# A minibinder against a CdiI C-terminal domain-containing protein

The starting design was a 67-residue minibinder that laid its first helix and fourth strand against a CdiI C-terminal domain-containing protein from Glycomyces. All structures and effects described here came from computation, and none from experiment.

Target: MLTITASTLDAAANGYFTGCLRFPDGEVEYFRSSLGHWSVERYAASWRAQFAALRRGASVAVLFTGVEDPRSANFVTGWVVYRPGDGFLYLQERLFLDSQLPVGWELRDLGRTVGERTTVTEDGHAVAEWRVRLADIDPQRTVVVTGGVI

Starting binder: MKLEEIIKEIEKFFKSKFGDVKVEVELVSEDDPNLYNVYIYDKDTGEVLAEIYLDMTQDPIIIQIRR

Computed backbone of the complex, before any changes:
């Protein structure tokens, strides 16, 4: 089971929530998500919509993990999720410069923005990438919001 | 956007994640001046915290984490 979790435990005090992407093999990738622009609910709604699009056959989605007011920061962060049609999903962490995102990017298909999936850089190094099964995303369980420790 | 500006934003992101870091930048190939490897080190230990592939030949540019 793949899950993405937002913990609101210290969110009011910190102005961010701690999140994690938990892979089926038990590996975890932690992140911090600013609450200065998007609410916890907005992040979670975005994650649910992206997973639903993948289940419906979208070839790519982005799990946004850092959305800032453009006046205070120059970037958006997220996990690009590729669905090439082999029964797997491939996840790569990306930084997006805000100035490089198309107008209305929150509501748009970002396929052109994220580019084609690559697994090896031009100099022959493997891209950091996680692989999960499409069956590992469960619409009812994949997105978790909790007040507890994660 | 200039290389220096992009590197400053990358450094900011990794400082928020790991604390004080050292950033080194090198060309991937002398044949293409718009492809870079960016290395993030723990400032105190010298441990490699992340490697980033920066492709400035694209519009928008690609900033990809390799670790």
């Amino acid at each position: 089971m793949l899950t993405i979790t937002a913990s609101t435990l210290d969110a009011a005090a910190n102005g961010y929530f701690t999140g994690c992407l938990r892979f089926p093999d038990g590996e975890v990738e932690y992140f911090r998500s600013s609450l200065g622009h998007w609410s916890v609910e907005r992040y979670a709604a975005s994650w649910r919509a992206q997973f639903a699009a993948l289940r419906r056959g979208a070839s790519v989605a982005v799990l946004f993990t850092g959305v800032e007011d453009p006046r205070s920061a120059n970037f958006v962060t997220g996990w690009v999720v590729y669905r090439p049609g082999d029964g797997f999903l491939y996840l790569q962490e990306r930084l997006f410069l805000d100035s490089q995102l198309p107008v209305g990017w929150e509501l748009r298909d970002l396929g052109r923005t994220v580019g084609e999936r690559t697994t090896v850089t031009e100099d022959g190094h493997a891209v950091a990438e996680w692989r999960v099964r499409l069956a590992d995303i469960d619409p009812q369980r994949t997105v978790v919001v909790t007040g507890g420790v994660i | 956007m200039k290389l220096e500006e992009i590197i400053k934003e990358i450094e900011k992101f990794f400082k928020s994640k790991f604390g004080d870091v050292k950033v080194e930048v090198e060309l991937v190939s002398e044949d293409d001046p718009n492809l870079y490897n960016v290395y993030i080190y723990d400032k105190d230990t010298g441990e490699v915290l992340a490697e980033i592939y920066l492709d400035m030949t694209q519009d928008p540019i690609i900033i990809q984490i390799r670790r």

The binder's helix rested on target Asn74, Thr77 and Leu95, its strand covered Leu95 and Leu97, and its tail reached the loop from Thr121 to Val127. Each candidate was made from, and compared with, the best design so far, the incumbent.

## The tail and the fourth strand

The first candidate, R66E, replaced a binder arginine that hydrogen-bonded to target Thr121, lay against His125 and formed a salt bridge with Asp123. The prediction was essentially unchanged, and the incumbent stayed. Glu66 hydrogen-bonded to Thr121 and His125, perhaps offsetting its like charge near Asp123.

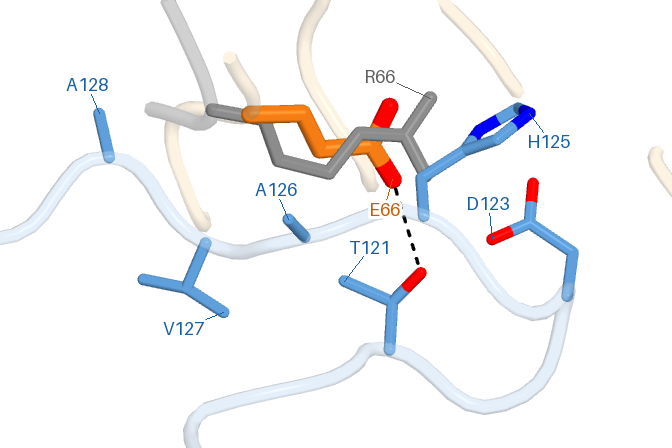
R66E beside target Thr121, Asp123 and His125, with the old side chain gray, the new one orange and the target's residues blue. In every panel, a dashed line is a polar contact in that particular model; the discussion ignores those that don't recur across predictions.

I63K and I65L altered isoleucines that both touched target Leu95, with Ile65 also meeting Glu93. The candidate came out behind in the prediction. It could not be placed reliably; a charge against leucine may have been costly, though neither edit was tested alone.

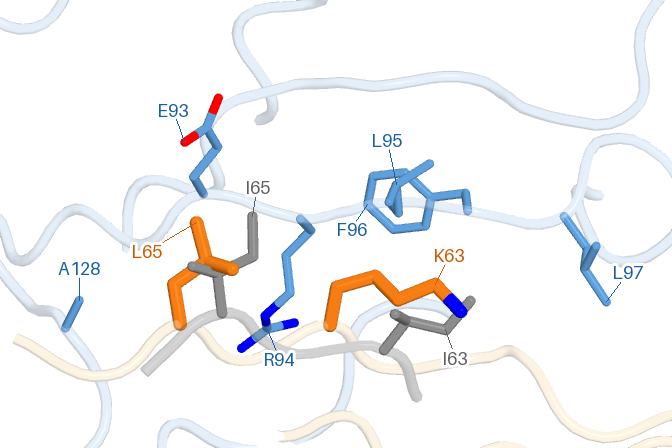
I63K and I65L near target Glu93, Leu95 and Leu97.

P60N replaced a proline against target Gln100 and Thr113, while Q64M replaced a glutamine that hydrogen-bonded to Gln92 and touched Val127. The modelled interface held level, and neither edit was kept. Both new residues made only faint contact, while a new salt bridge from binder Arg67 to target Glu29 possibly compensated.

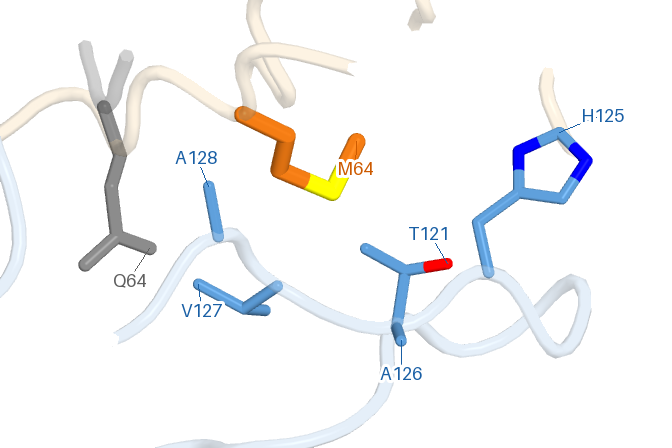
Q64M near target His125 and Val127, with the old binder overlaid on the new pose.

S16G changed a helix residue that grazed target Arg32, and I61Q changed one that lay on Leu97 and made a backbone hydrogen bond with Gln100. This was a predicted gain, and the pair entered the incumbent. Gly16 still grazed Arg32, Gln61 still touched Leu97, and binder Lys17 gained a hydrogen bond to the backbone of target Tyr30. Since binder Gln64 also lost its contacts, the benefit had no clear explanation.

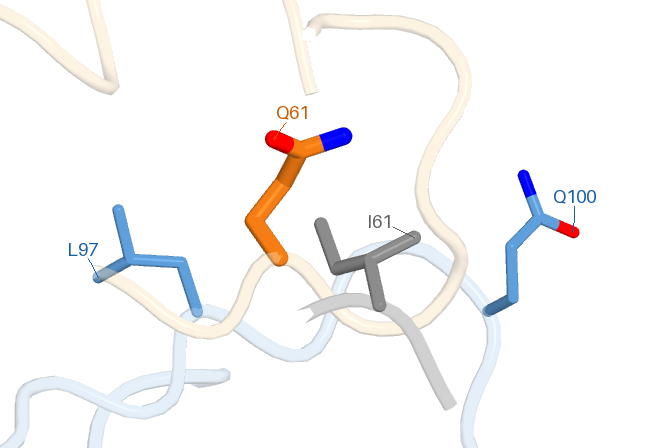
I61Q beside target Leu97 and Gln100.

## Where helix and strand meet the target

F13I shrank the binder ring covering target Thr77 and Leu95. With it came I65K, at a residue touching Glu93 and pairing backbones with Ala128. The modelled interface deteriorated sharply. No dependable arrangement emerged, and either edit could have removed useful nonpolar contact.

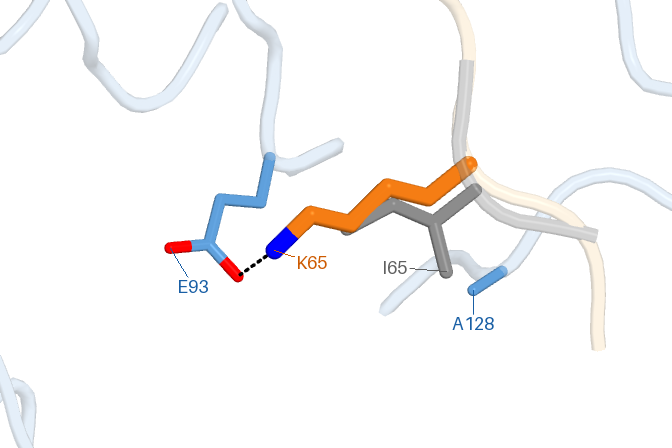
I65K near target Glu93 and Ala128.

K17N replaced the lysine bonded to target Glu93 and the Tyr30 backbone, and Q61L replaced the glutamine on Leu97. The pair was computed to be strongly unfavorable. Its placement was uncertain, but the short, neutral asparagine could not have supplied the salt bridge.

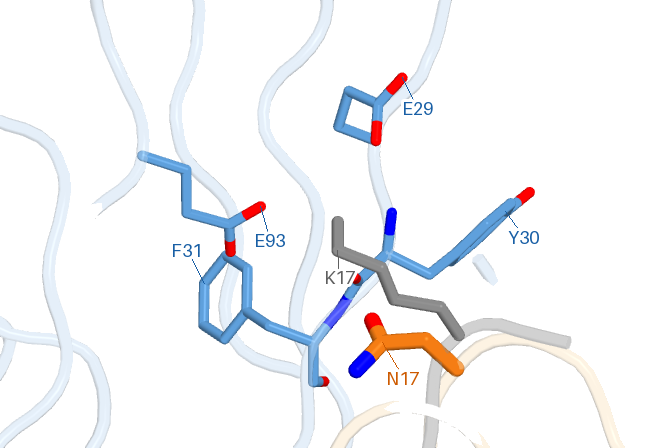
K17N near target Glu29, Tyr30 and Glu93, overlaid on the earlier pose.

The next candidate combined F13L, at the contact with target Thr77 and Leu95, with K17H, at the contact with Tyr30 and Glu93. A large predicted loss followed. The model found no settled position, perhaps because the ring, the positive charge or both were needed.

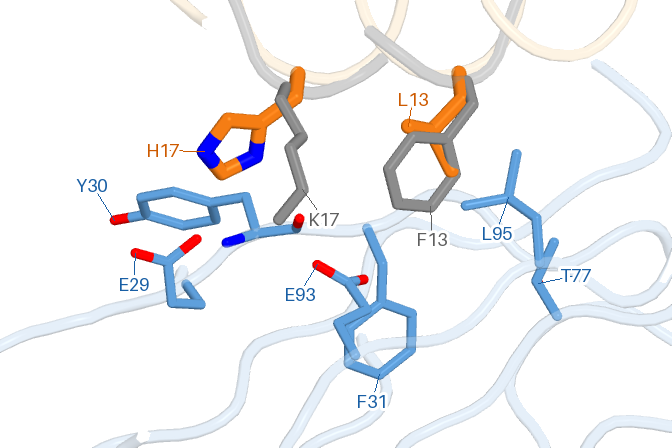
F13L and K17H near target Tyr30, Thr77, Glu93 and Leu95, overlaid on the earlier pose.

F13E changed that same ring on target Thr77 and Leu95. It was joined by I63K, where isoleucine touched Leu95 and Leu97 and paired with the Leu95 backbone. The candidate came out far behind in the prediction. It had no trustworthy placement, plausibly because burying charges against leucines costs them their surrounding water.

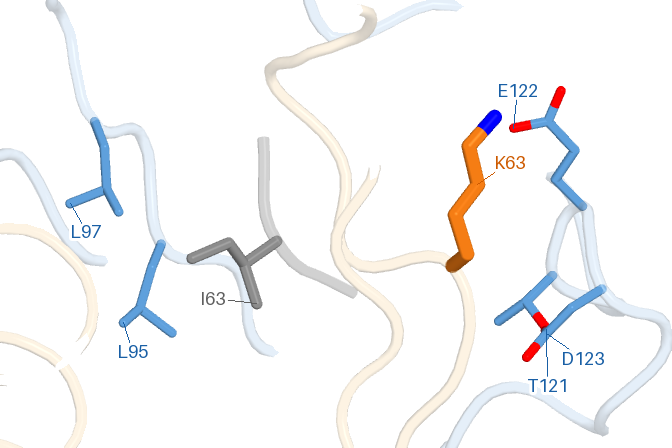
I63K near target Leu95 and Leu97, overlaid on the earlier pose.

## The third strand and the rim

Y53I changed a tyrosine brushing target Glu122 and Asp123, while D55Y removed a negative charge close to Glu122. The modelled interface deteriorated. Ile53 met Thr121, and Tyr55 found no lasting partner. Relieving the apparent repulsion was not enough, and the contacts left the loss unexplained.

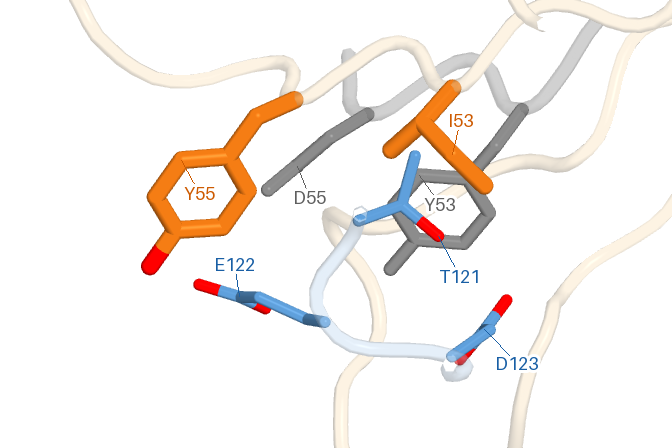
Y53I and D55Y near target Thr121, Glu122 and Asp123.

Q61F and I62W put aromatic rings where the binder had touched target Leu97 and skimmed Thr113. This was computed to be unfavorable. The docking became unreliable, possibly because the rings crowded the strand.

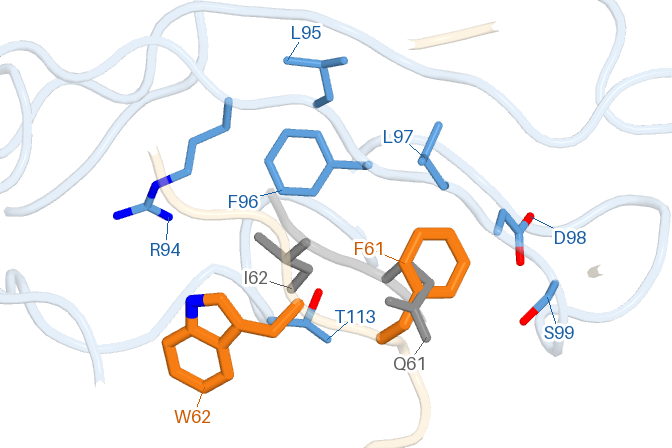
Q61F and I62W along target Arg94 to Ser99 and Thr113, overlaid on the earlier pose.

M1F and P60E changed loop residues near target Leu97, which Met1 touched and Pro60 only brushed. The prediction hardly moved, so the incumbent remained. Phe1 spread over Asn74 and Leu97 to Ser99, Glu60 grazed Gln100, and binder Ile62 gained contact with Arg94 and Val114. More contact did not bring a better prediction.

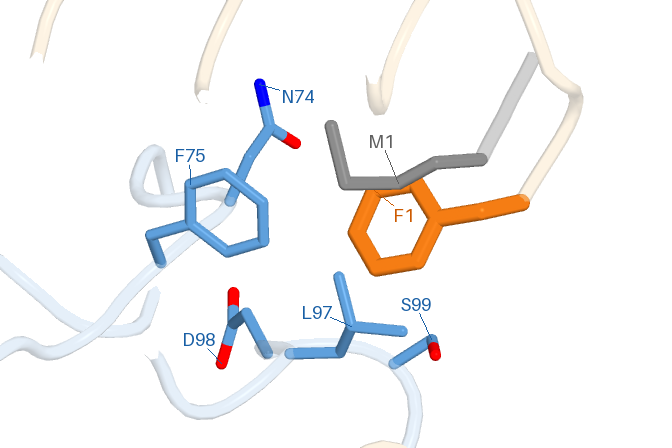
M1F beside target Asn74, Leu97, Asp98 and Ser99.

## Around target Phe75 and Leu97

E9L replaced a helix glutamate that by then lay against target Phe75. The candidate was predicted to bind much more tightly and became the incumbent. Leu9 kept that contact, and binder Tyr53 settled against target Glu122. The likely reason was that leucine can cover an aromatic ring without the cost of burying a charge.

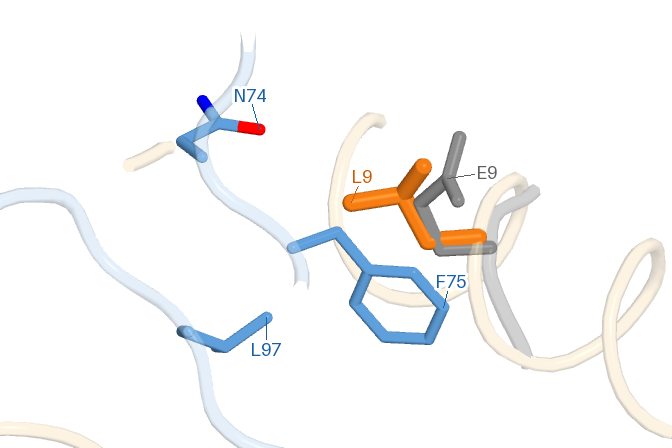
E9L beside target Asn74, Phe75 and Leu97.

Y53P replaced the tyrosine on target Glu122 and Asp123, and Q61M replaced the glutamine that touched Leu97 and paired with its backbone. The result was a large predicted loss. Met61 preserved those contacts, and binder Lys12 gained a salt bridge to target Glu68, but Pro53 only grazed Thr121. Proline, lacking a backbone NH, may have disturbed the third strand.

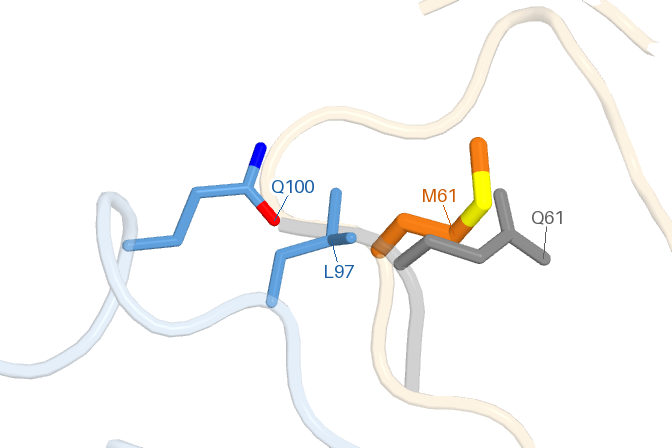
Q61M beside target Leu97 and Gln100.

Q61M, at the Leu97 contact, was then paired with D59K, which replaced an aspartate hydrogen-bonded to target Gln100. The modelled interface improved, and both edits were carried forward. Lys59 only brushed Asp98 and Gln100, while Met61 kept the backbone pairing. Methionine may have suited Leu97, or lysine the nearby acid. Either way, proline now looked the likelier cause of the previous loss.

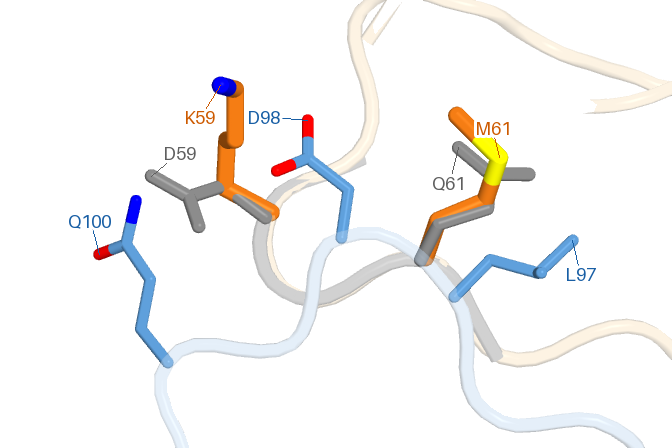
Q61M and D59K near target Leu97, Asp98 and Gln100.

K12Y changed a helix lysine with no stable target partner, and I63L changed the isoleucine on target Leu95 and Leu97. This candidate came out ahead in the prediction and took over as incumbent. Tyr12 lay against Phe75 and made a backbone hydrogen bond with Arg32, Leu63 retained the strand contacts, and binder Arg66 regained its hydrogen bond to Thr121. Extra aromatic contact may have helped, although the edits were not separated.

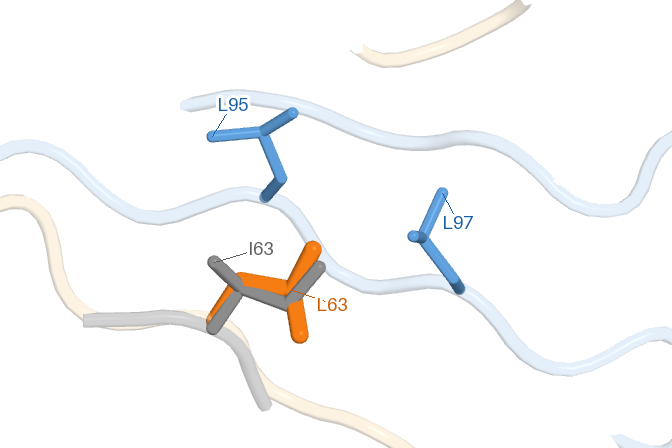
I63L beside target Leu95 and Leu97.

L9F and L63M changed the leucines touching target Phe75 and Leu95, respectively, with both also touching Leu97. The candidate was predicted to bind much more weakly. Phe9 met Phe75, Thr77 and Leu95, and Met63 stayed on Leu95, but both lost Leu97. This suggested that shape mattered as well as nonpolar character.

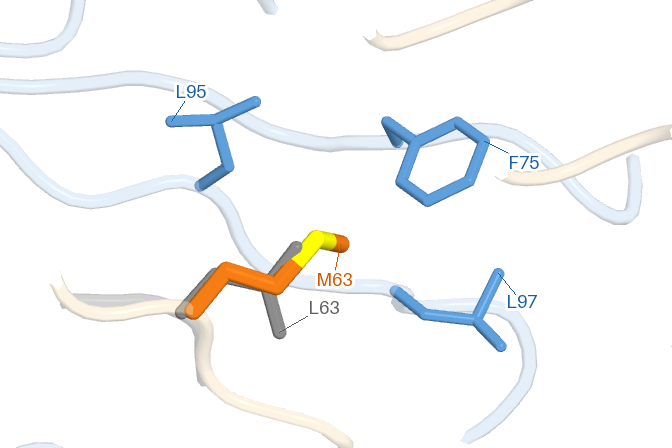
L63M near target Phe75, Leu95 and Leu97.

## The charged contacts

K17H, now alone, replaced the lysine that bridged to target Glu29 and Glu93 and hydrogen-bonded to the Tyr30 backbone. It was computed to be strongly unfavorable. His17 merely grazed Arg32, and contacts shifted elsewhere. Like asparagine earlier, the mostly neutral histidine probably lacked the reach and charge this acidic site favored.

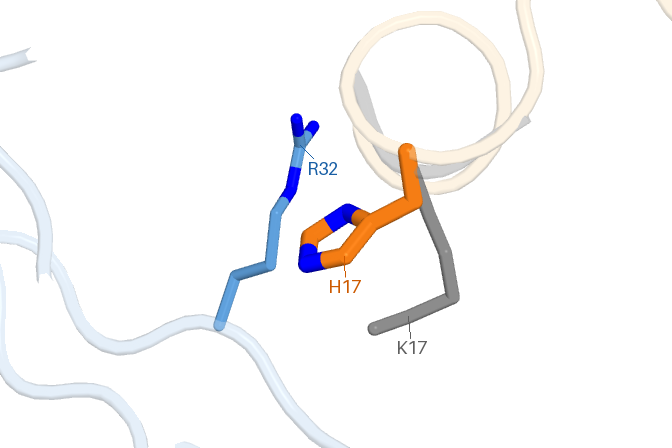
K17H near target Arg32, with the old binder overlaid on the new pose.

K15E changed a lysine skimming target Arg32, and R66W replaced the arginine engaged with Thr121, Asp123 and His125. The modelled interface deteriorated markedly. Glu15 formed a salt bridge with Arg32, whereas Trp66 touched Thr121 and His125 without polar bonds, and binder Gln64 and Arg67 lost contact with target Val127 and Ala128. Because Glu66 had been tolerated earlier, bulk or lost hydrogen bonding seemed likelier causes than the missing Asp123 bridge, though K15E could also have contributed.

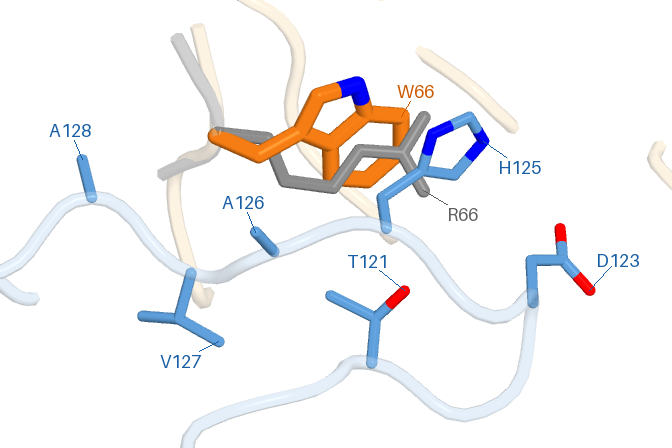
R66W beside target Thr121, Asp123 and His125.

## What the target wants

The best design carried E9L, K12Y, S16G, D59K, I61M and I63L. It came out far ahead of the start in the prediction, with a confidently modelled interface.

Final binder: MKLEEIIKLIEYFFKGKFGDVKVEVELVSEDDPNLYNVYIYDKDTGEVLAEIYLDMTQKPMILQIRR

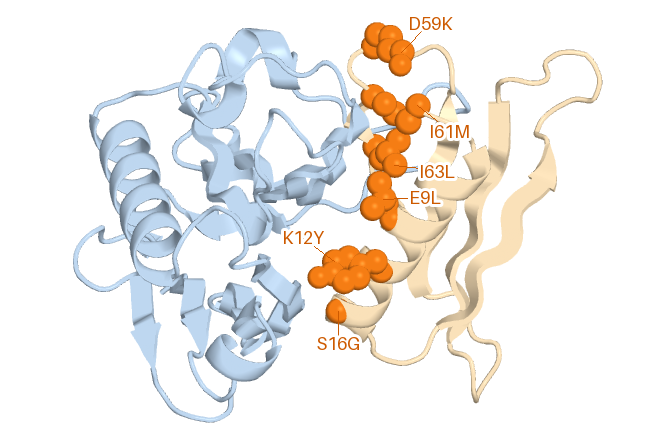
The final complex, with the target pale blue, the binder pale orange and side chains that differ from the start as orange spheres.

The predictions favored a nonpolar cover over target Phe75, Leu95 and Leu97, supplied by binder Leu9, Tyr12, Phe13, Met61 and Leu63. Of these, only Leu9 was shown to help by a single edit. Binder positions 61, 63 and 65 also paired backbones with target Leu97, Leu95 and Ala128.

Beside that patch, the predictions favored a long, positive side chain at binder position 17, reaching target Glu29 and Glu93. The best design also kept Tyr53 against target Glu122 and Asp123, while position 66 accepted either arginine or glutamate hydrogen-bonded to Thr121.

They argued most directly against histidine at binder position 17 and glutamate at 9. On the weaker evidence of paired edits, they also disfavored replacing Phe13, lysine at 63 or 65, proline at 53, and bulky rings at 9, 61, 62 or 66.